Interviewer: The target is the mitochondrial Cx9C motif-containing protein 4 from Agaricomycetes incertae sedis: MSQGTPKPSEPPCQAEACALQACLNKNTYSPDKCDQHLRKLYKCCQSMYDSTDGKGESTACPMQSVVLRWLKTHGESP

The starting binder is an antibody Fv: VH: EVQLVESGGGLVQPGGSLRLSCAASGFKFTYQSIHWVRQAPGKGLEWVGWIAPTIEKTNYADSVKGRFTISADTSKNTAYLQMNSLRAEDTAVYYCARGFLLTFSRNPTVTPGDYWGQGTLVTVSS VL: DIQMTQSPSSLSASVGDRVTITCRASQDISDSLAWYQQKPGKAPKLLIYSADKLQSGVPSRFSGSGSGTDFTLTISSLQPEDFATYYCQQYDSWPLTFGQGTKVEIK

Co-folded model of the target and the binder:
């Protein structure tokens, strides 16, 4: 699925959300194993918010404040 | 070791308020979630509500919406259930249980509770 | 709200028996179904999640099956420690809901 400007009928970042959900389903009570998938989703969500000046929405993404907070604490990991 | 301990139960009059605590140890729940579940004496389990501090989301059963509020203090690793406008039918043992998010979106899905506390009794009686 | 209906409400069985408890959802919940065991005076214990996945530390005599609206918990050879009340719970849709419970008594 292309990142950035999705088709009107597909929520932005849906592919990243689906990949995360698949990982969490496989690792239901060990979500730390899915940290890289969460990072990819939230980076996609932040790119969507940046390209829409914070006005965009996606059912695959939480509020921008949640995304920013998480990336600030985890986005600098090696 | 994962552990959850509820506290704050007691006897309260109808219309009164009470605040329950769920102290967690062995995990940080900024990335997990907490369910509140109650059980009236001799009755079955009833889900009350839930909080995921990481995504700043809560949800409630219809029977408690507008009267109960769930919050968390991540610095104390504790979740709270504020109960207002209490009624006799709120009499129950209240449990907290750990869960995890299955999605990290605005409309999350969740796991069932894998670890539960021992419960705290709330009695609403004149 | 999704109603969860368990059958039977109670049963009596002997050690070694195969026990089957069913749970019906009022609408399709896919495989988002958990089973719990609760002994008197204790908190519930998770046995099964995702309809058929056994929680860590749960004896293999417990199994779950089903999808959609009809689900089953099976105890293949009942043991004395399995005397308890069993609950199903759907977690497909908010609010989460439990079945009314099935009490298992050992003769």
């Amino acid at each position: 699925m292309s990142q950035g400007t999705p088709k009107p009928s597909e929520p932005p970042c849906q592919a990243e959300a689906c990949a995360l959900q698949a990982c969490l389903n496989k690792n239901t009570y060990s979500p730390d194993k899915c940290d890289q998938h969460l990072r990819k989703l939230y980076k996609c969500c932040q790119s969507m918010y940046d390209s829409t000046d914070g006005k965009g929405e996606s059912t695959a993404c939480p509020m921008q404040s949640v995304v920013l907070r998480w990336l600030k604490t985890h986005g600098e990991s090696p | 070791e994962v552990q959850l301990v509820e506290s704050g139960g007691g006897l309260v009059q109808p219309g009164g308020s009470l605040r329950l605590s769920c102290a967690a140890s062995g995990f940080k729940f900024t990335y997990q979630s907490i369910h509140w579940v109650r059980q009236a004496p001799g009755k079955g389990l009833e889900w009350v509500g839930w909080i995921a501090p990481t995504i700043e989301k809560t949800n409630y059963a219809d029977s408690v919406k507008g009267r109960f509020t769930i919050s968390a203090d991540t610095s104390k690793n504790t979740a709270y259930l504020q109960m207002n406008s209490l009624r006799a039918e709120d009499t129950a043992v209240y449990y907290c249980a750990r869960g995890f998010l299955l999605t990290f979106s605005r409309n999350p899905t969740v796991t069932p509770g894998d670890y539960w506390g021992q419960g705290t009794l709330v009695t609403v009686s004149s | 709200d999704i109603q969860m209906t368990q059958s039977p409400s109670s049963l009596s069985a002997s050690v070694g028996d195969r026990v089957t408890i069913t749970c019906r959802a009022s609408q399709d919940i896919s495989d988002s179904l958990a089973w719990y065991q609760q002994k008197p005076g204790k908190a519930p214990k998770l046995l099964i999640y995702s309809a058929d996945k056994l929680q860590s530390g749960v004896p293999s005599r417990f199994s779950g099956s089903g999808s959609g609206t009809d689900f089953t918990l099976t105890i293949s050879s009942l043991q004395p420690e399995d005397f308890a009340t069993y609950y199903c719970q759907q977690y497909d849709s908010w609010p989460l809901t439990f079945g009314q419970g099935t009490k298992v008594e050992i003769k």

Where does it sit?

Designer: On a largely helical surface. In CDR-H3, heavy F104 lies against target L20, L24, L38 and Y42, while both chains gather around target Y29 in a loop. CDR-H2 reaches target V66 and R69. Every structure and change in binding here is predicted, not measured.

Numbering is sequential along each chain. Binder residues are marked heavy or light, and unmarked ones are the target's. Each step builds on the reference, the best design so far.

Interviewer: What comes of heavy T to L at position 54 and P to Y at position 112?

Designer: Heavy T54 grazes V66, and the heavy P112 backbone hydrogen-bonds to Y29. The pair scores far below the reference. No reliable pose emerges, so crowding by the larger side chains is only a guess.

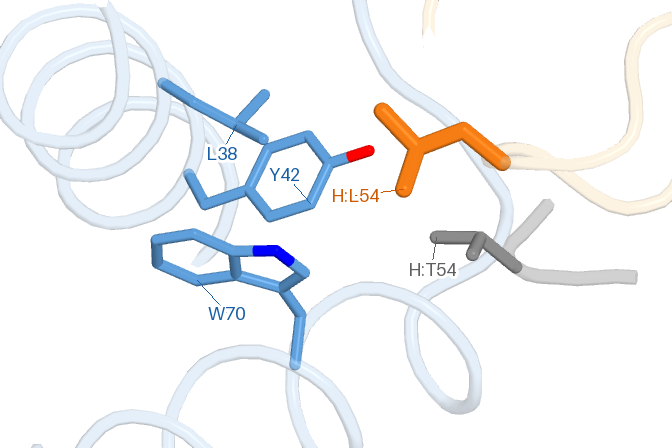
Heavy T to L at position 54 near L38, Y42 and W70, with the old side chain gray, the new orange and the target blue. Only one of the repeated predictions is pictured each time, with dashes for its possible hydrogen bonds; only those that persist from model to model count as bonds in the text.

Interviewer: And heavy F to V at position 100 with R to Q at position 106?

Designer: Heavy F100 rests on Y29 and P31. Heavy R106 forms a salt bridge with E57 and hydrogen-bonds to target Y49 and the C61 backbone. This scores above the reference and replaces it. Valine keeps both contacts, glutamine keeps the C61 bond while meeting P62 and M63, and heavy Y31 gains a bond to the C34 backbone. Smaller residues may fit better, though neither edit is isolated.

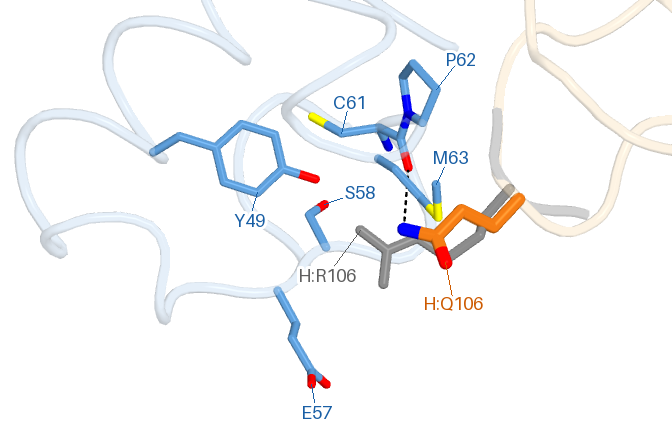
Heavy R to Q at position 106, with E57, C61, P62 and M63.

Interviewer: Heavy L to K at position 101, with light Y to L at position 49?

Designer: Heavy L101 brushes L24, and light Y49 covers T28 and Y29. The result scores far below the reference, with no dependable pose. Charge near a leucine, or losing the aromatic ring, could be responsible.

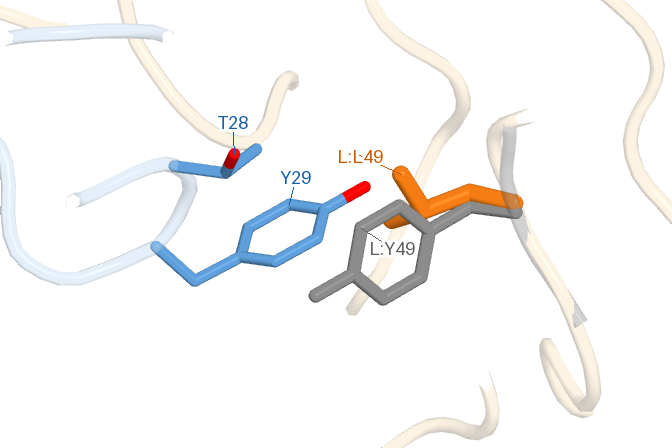
Light Y to L at position 49 beside T28 and Y29, overlaid on the earlier pose.

Interviewer: What about heavy T to W at position 54 and T to V at position 103?

Designer: The first threonine skims V66 and W70, and the second contacts Q21. This step scores below the reference. Tryptophan engages R69 and W70, and the valine backbone bonds to Y42, but heavy Y31 loses L24 and its bonds to the C34 and D35 backbones. Those losses may outweigh the gains.

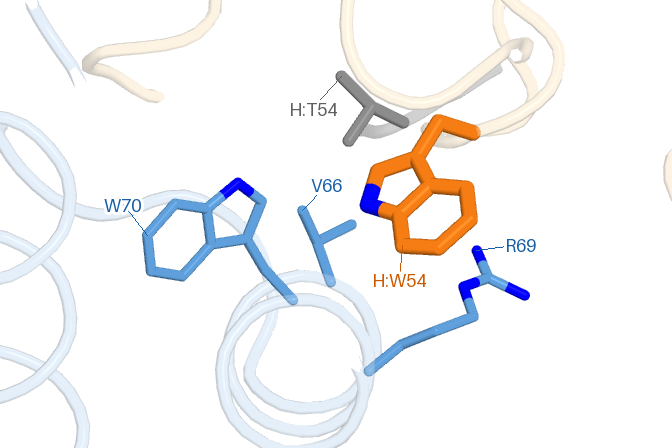
Heavy T to W at position 54, with V66, R69 and W70.

Interviewer: Heavy V to A at position 100, L to Y at position 102 and S to N at position 105?

Designer: Valine touches Y29 and P31, leucine L24, and serine A60. The trio scores about level with the reference, which stays. Tyrosine holds L24 and asparagine adds a bond to the T59 backbone, while alanine loses contact. The effects may cancel.

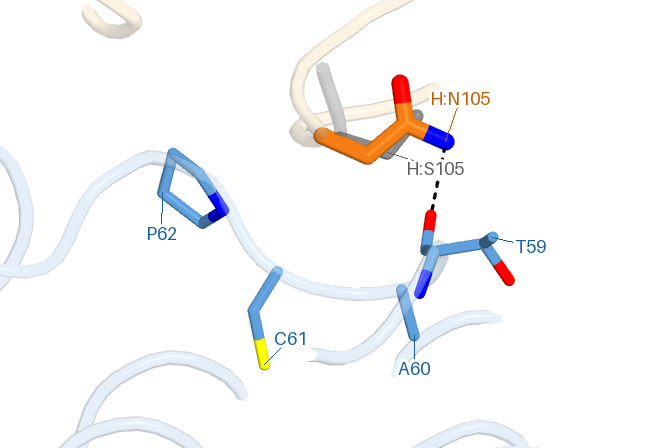
Heavy S to N at position 105, with T59, A60 and C61.

Interviewer: Take heavy T to N at position 54, heavy F to L at position 104 and light Y to N at position 49.

Designer: Heavy T54 skims V66 and W70, heavy F104 fills its hydrophobic patch, and light Y49 covers T28 and Y29. Together the edits score below the reference. Heavy N54 gains a backbone bond to R69, but leucine misses L24 and Y42, and contacts around Y29 thin out. The two rings probably provide reach that their replacements lack.

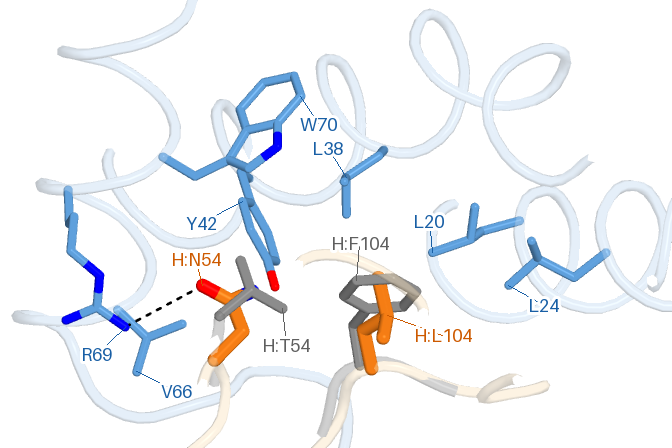
Heavy F to L at position 104 and T to N at position 54, with L20, L24, L38, Y42 and R69.

Interviewer: Heavy Y to V at position 31, I to V at position 55 and E to Y at position 56?

Designer: Heavy Y31 contacts L24, P31 and L38 and hydrogen-bonds to C34 and D35. Heavy I55 is peripheral, while heavy E56 touches V66 and pairs with R69. This scores below the reference. Heavy V31 keeps the hydrophobic contacts only, and heavy Y56 moves to M63. Lost hydrogen bonds and the lost salt bridge are plausible costs.

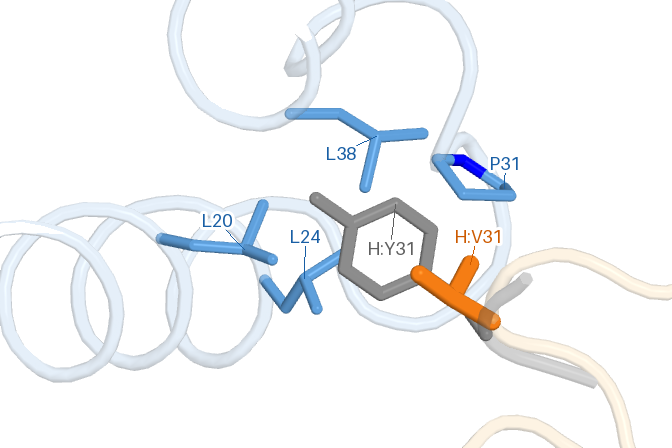
Heavy Y to V at position 31 near L24, P31 and L38, with the old binder overlaid on the new pose.

Interviewer: How about heavy S to E at position 105 and T to L at position 111?

Designer: Serine sits against A60, and threonine against Y29. The variant scores far below the reference and cannot be placed confidently. Burying a carboxylate against the target loop might be costly.

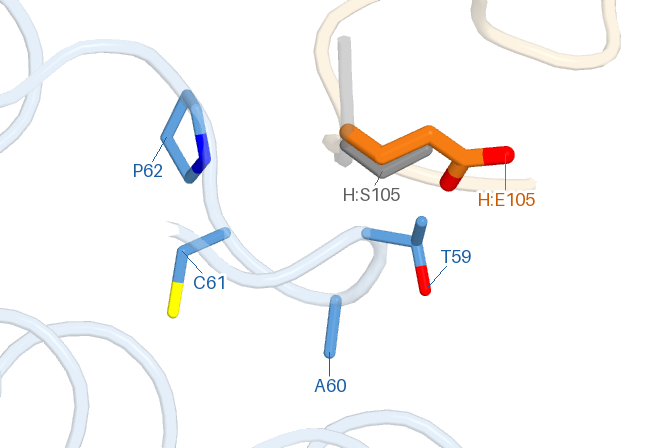
Heavy S to E at position 105, with T59 through P62.

Interviewer: Heavy T to E at position 103, alone?

Designer: Threonine leans on Q21. Glutamate scores below the reference and only grazes Q21 and L24. A long, charged side chain seems to settle less well here.

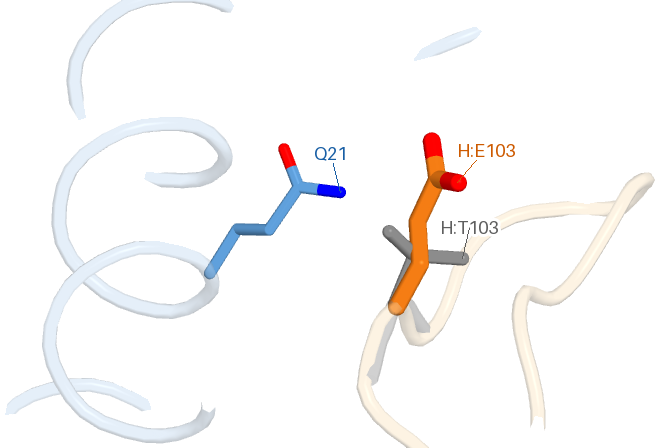
Heavy T to E at position 103, with Q21.

Interviewer: Heavy I to V at position 55, plus S to Y at position 105?

Designer: Isoleucine brushes Y42, P62 and V66, and serine meets A60. These score below the reference. Tyrosine reaches A17 as well, but heavy Q106 loses its C61 bond, suggesting that the ring disturbs its neighbour.

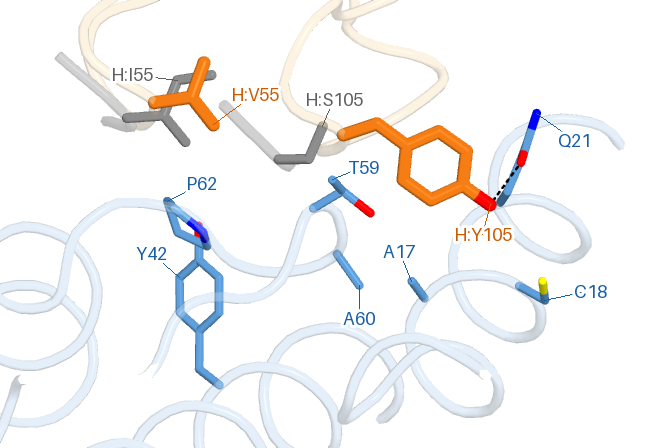
Heavy S to Y at position 105 and I to V at position 55, with A17, Y42, A60 and P62.

Interviewer: What of heavy T to I at position 54, heavy T to H at position 111 and light Y to W at position 49?

Designer: Heavy T54 skims V66 and W70, heavy T111 touches Y29, and light Y49 covers T28 and Y29. The combination scores below the reference. Isoleucine gains W70, but histidine, tryptophan, heavy V100 and heavy L102 all lose their hold. Disruption around Y29 is the likely cost.

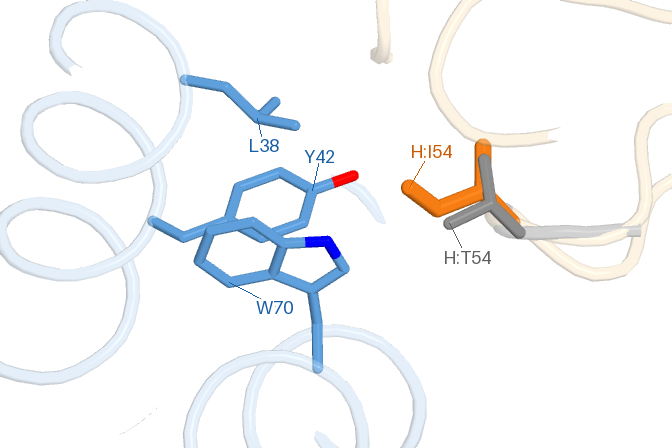
Heavy T to I at position 54, with L38, Y42 and W70.

Interviewer: Heavy V to L at position 100?

Designer: Valine rests on Y29 and P31. Leucine scores below the reference. It merely brushes T28, and heavy T111 and heavy P112 lose Y29. Since phenylalanine also reaches Y29 and P31, shape may matter as much as size.

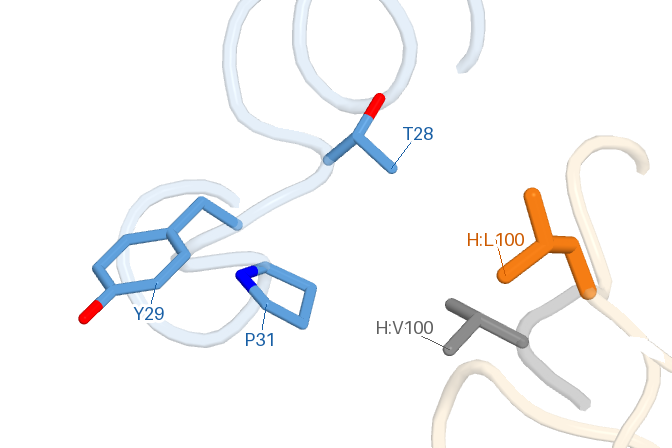
Heavy V to L at position 100, with T28, Y29 and P31.

Interviewer: Heavy P to G at position 112?

Designer: The proline backbone hydrogen-bonds to Y29. Glycine scores above the reference and is carried forward. That bond disappears, as does the one from heavy Y31 to C34, so contacts don't explain the gain. Perhaps flexibility relieves strain in the loop.

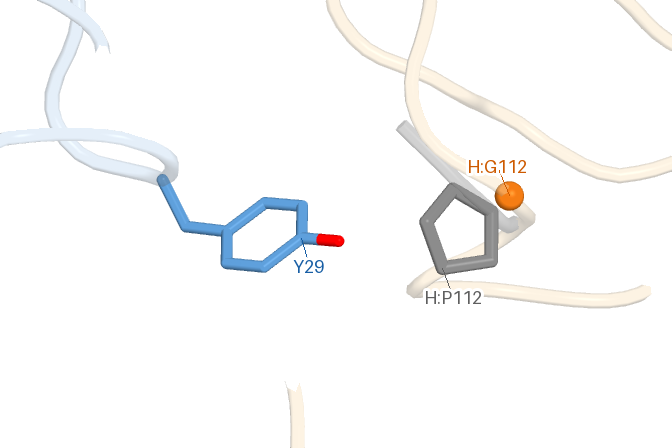
Heavy P to G at position 112, with Y29.

Interviewer: And heavy D to L at position 114?

Designer: Aspartate lies against Y29. The edit scores below the reference. Leucine finds no lasting contact, light L46 loses Y29, and light Y49 loses T28. Aspartate may help organize this junction between the chains.

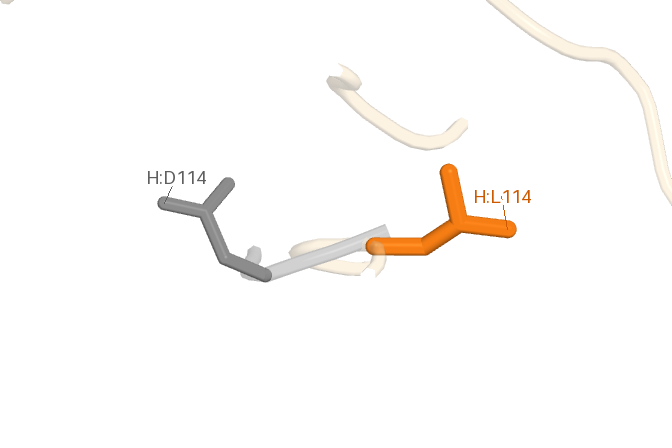
Heavy D to L at position 114, with the old binder overlaid on the new pose.

Interviewer: Heavy Y to K at position 31, S to H at position 105 and T to G at position 111?

Designer: Tyrosine contacts L24, P31 and L38 and bonds to D35, serine meets A60, and threonine now only grazes T28 and Y29. This scores far below the reference, without a credible pose. Losing the well-connected tyrosine is one suspect.

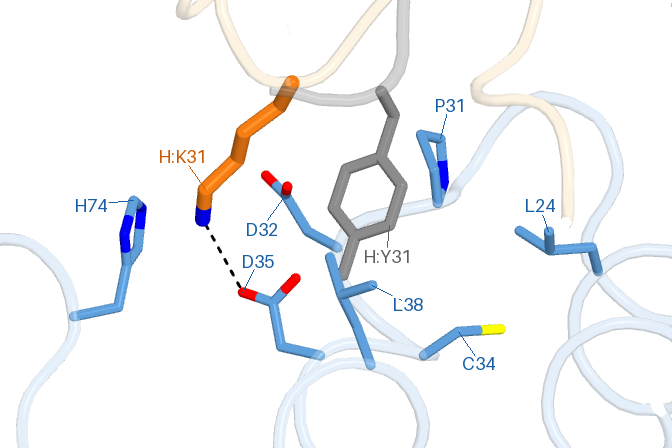
Heavy Y to K at position 31, with L24, P31, D35 and L38.

Interviewer: Heavy T to K at position 109, with light S to Y at position 93 and light W to F at position 94?

Designer: None of the old residues touches the target consistently. The set scores above the reference and becomes the new one. The replacements make no steady contact either, so any explanation, such as altered loop support, is speculative.

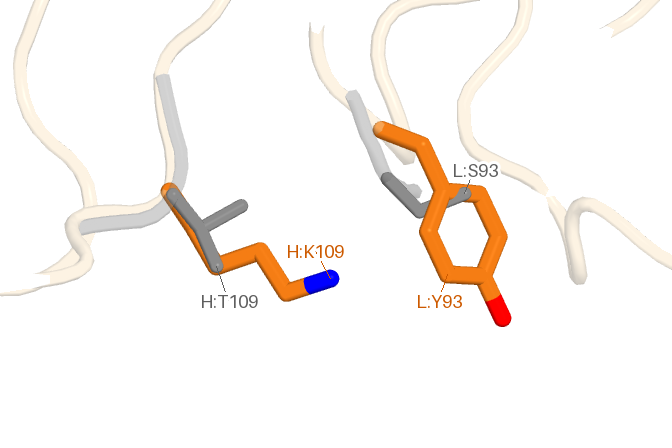
Heavy T to K at position 109 and light S to Y at position 93.

Interviewer: Heavy L to V at position 102?

Designer: Leucine presses on L24. Valine scores far below the reference, contacting Q21 instead. Tyrosine also reaches L24, so valine is probably too short.

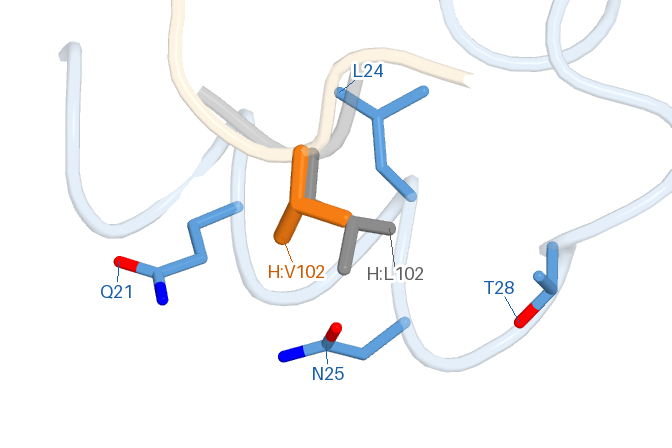
Heavy L to V at position 102, with Q21 and L24.

Interviewer: Heavy T to N at position 54, I to V at position 55 and V to F at position 100?

Designer: The first two sit loosely near V66, and heavy V100 rests on Y29 and P31. This step scores below the reference. Phenylalanine keeps those contacts, but light L46 loses Y29 and light Y49 loses T28. Its bulk may displace the light chain, though the other edits could contribute.

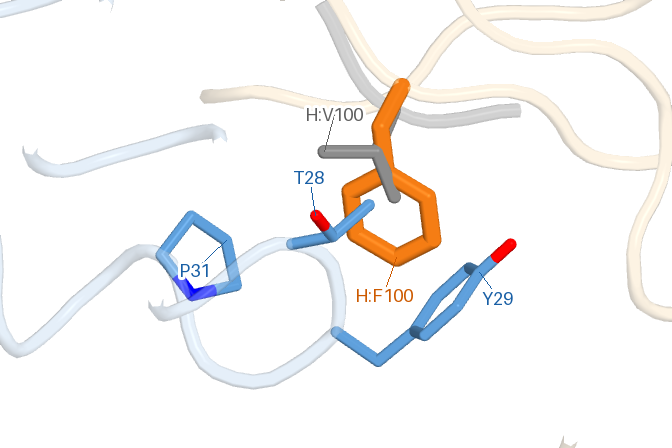
Heavy V to F at position 100, with T28, Y29 and P31.

Interviewer: Which design is best overall?

Designer: This one: VH: EVQLVESGGGLVQPGGSLRLSCAASGFKFTYQSIHWVRQAPGKGLEWVGWIAPTIEKTNYADSVKGRFTISADTSKNTAYLQMNSLRAEDTAVYYCARGVLLTFSQNPKVTGGDYWGQGTLVTVSS VL: DIQMTQSPSSLSASVGDRVTITCRASQDISDSLAWYQQKPGKAPKLLIYSADKLQSGVPSRFSGSGSGTDFTLTISSLQPEDFATYYCQQYDYFPLTFGQGTKVEIK

It carries heavy V100, heavy Q106, heavy K109, heavy G112, light Y93 and light F94. It scores far above the start, with moderate confidence in the predicted interface.

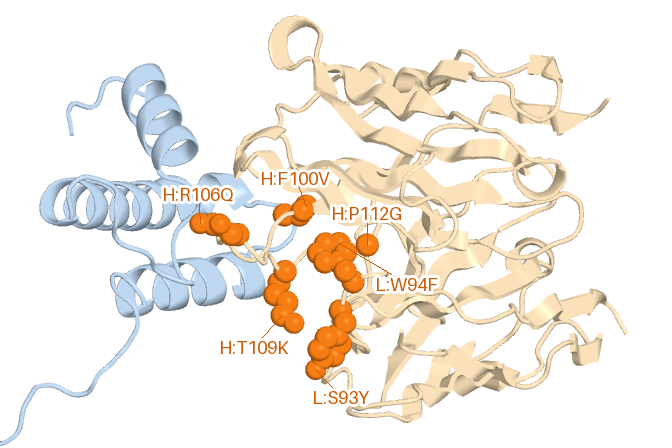
The final complex, with the target pale blue, the binder pale orange and changed side chains as orange spheres.

Interviewer: What does this target want from a binder?

Designer: The predictions favor hydrophobic cover around L24 and L38: aromatic heavy F104, a side chain with the reach of heavy L102, and heavy Y31, which also hydrogen-bonds to D35. They favor enclosing Y29 with compact heavy V100, heavy D114, light L46 and light Y49, with flexible heavy G112 nearby. At the edges, the best design keeps acidic heavy E56 against R69, small polar heavy T103 and heavy S105, and neutral heavy Q106.

They discourage valine at heavy position 102, glutamate at heavy 103, and leucine at heavy 100 or 114. Enlarging heavy T54 or replacing light Y49 also looks unfavorable, although that evidence comes only from combined edits.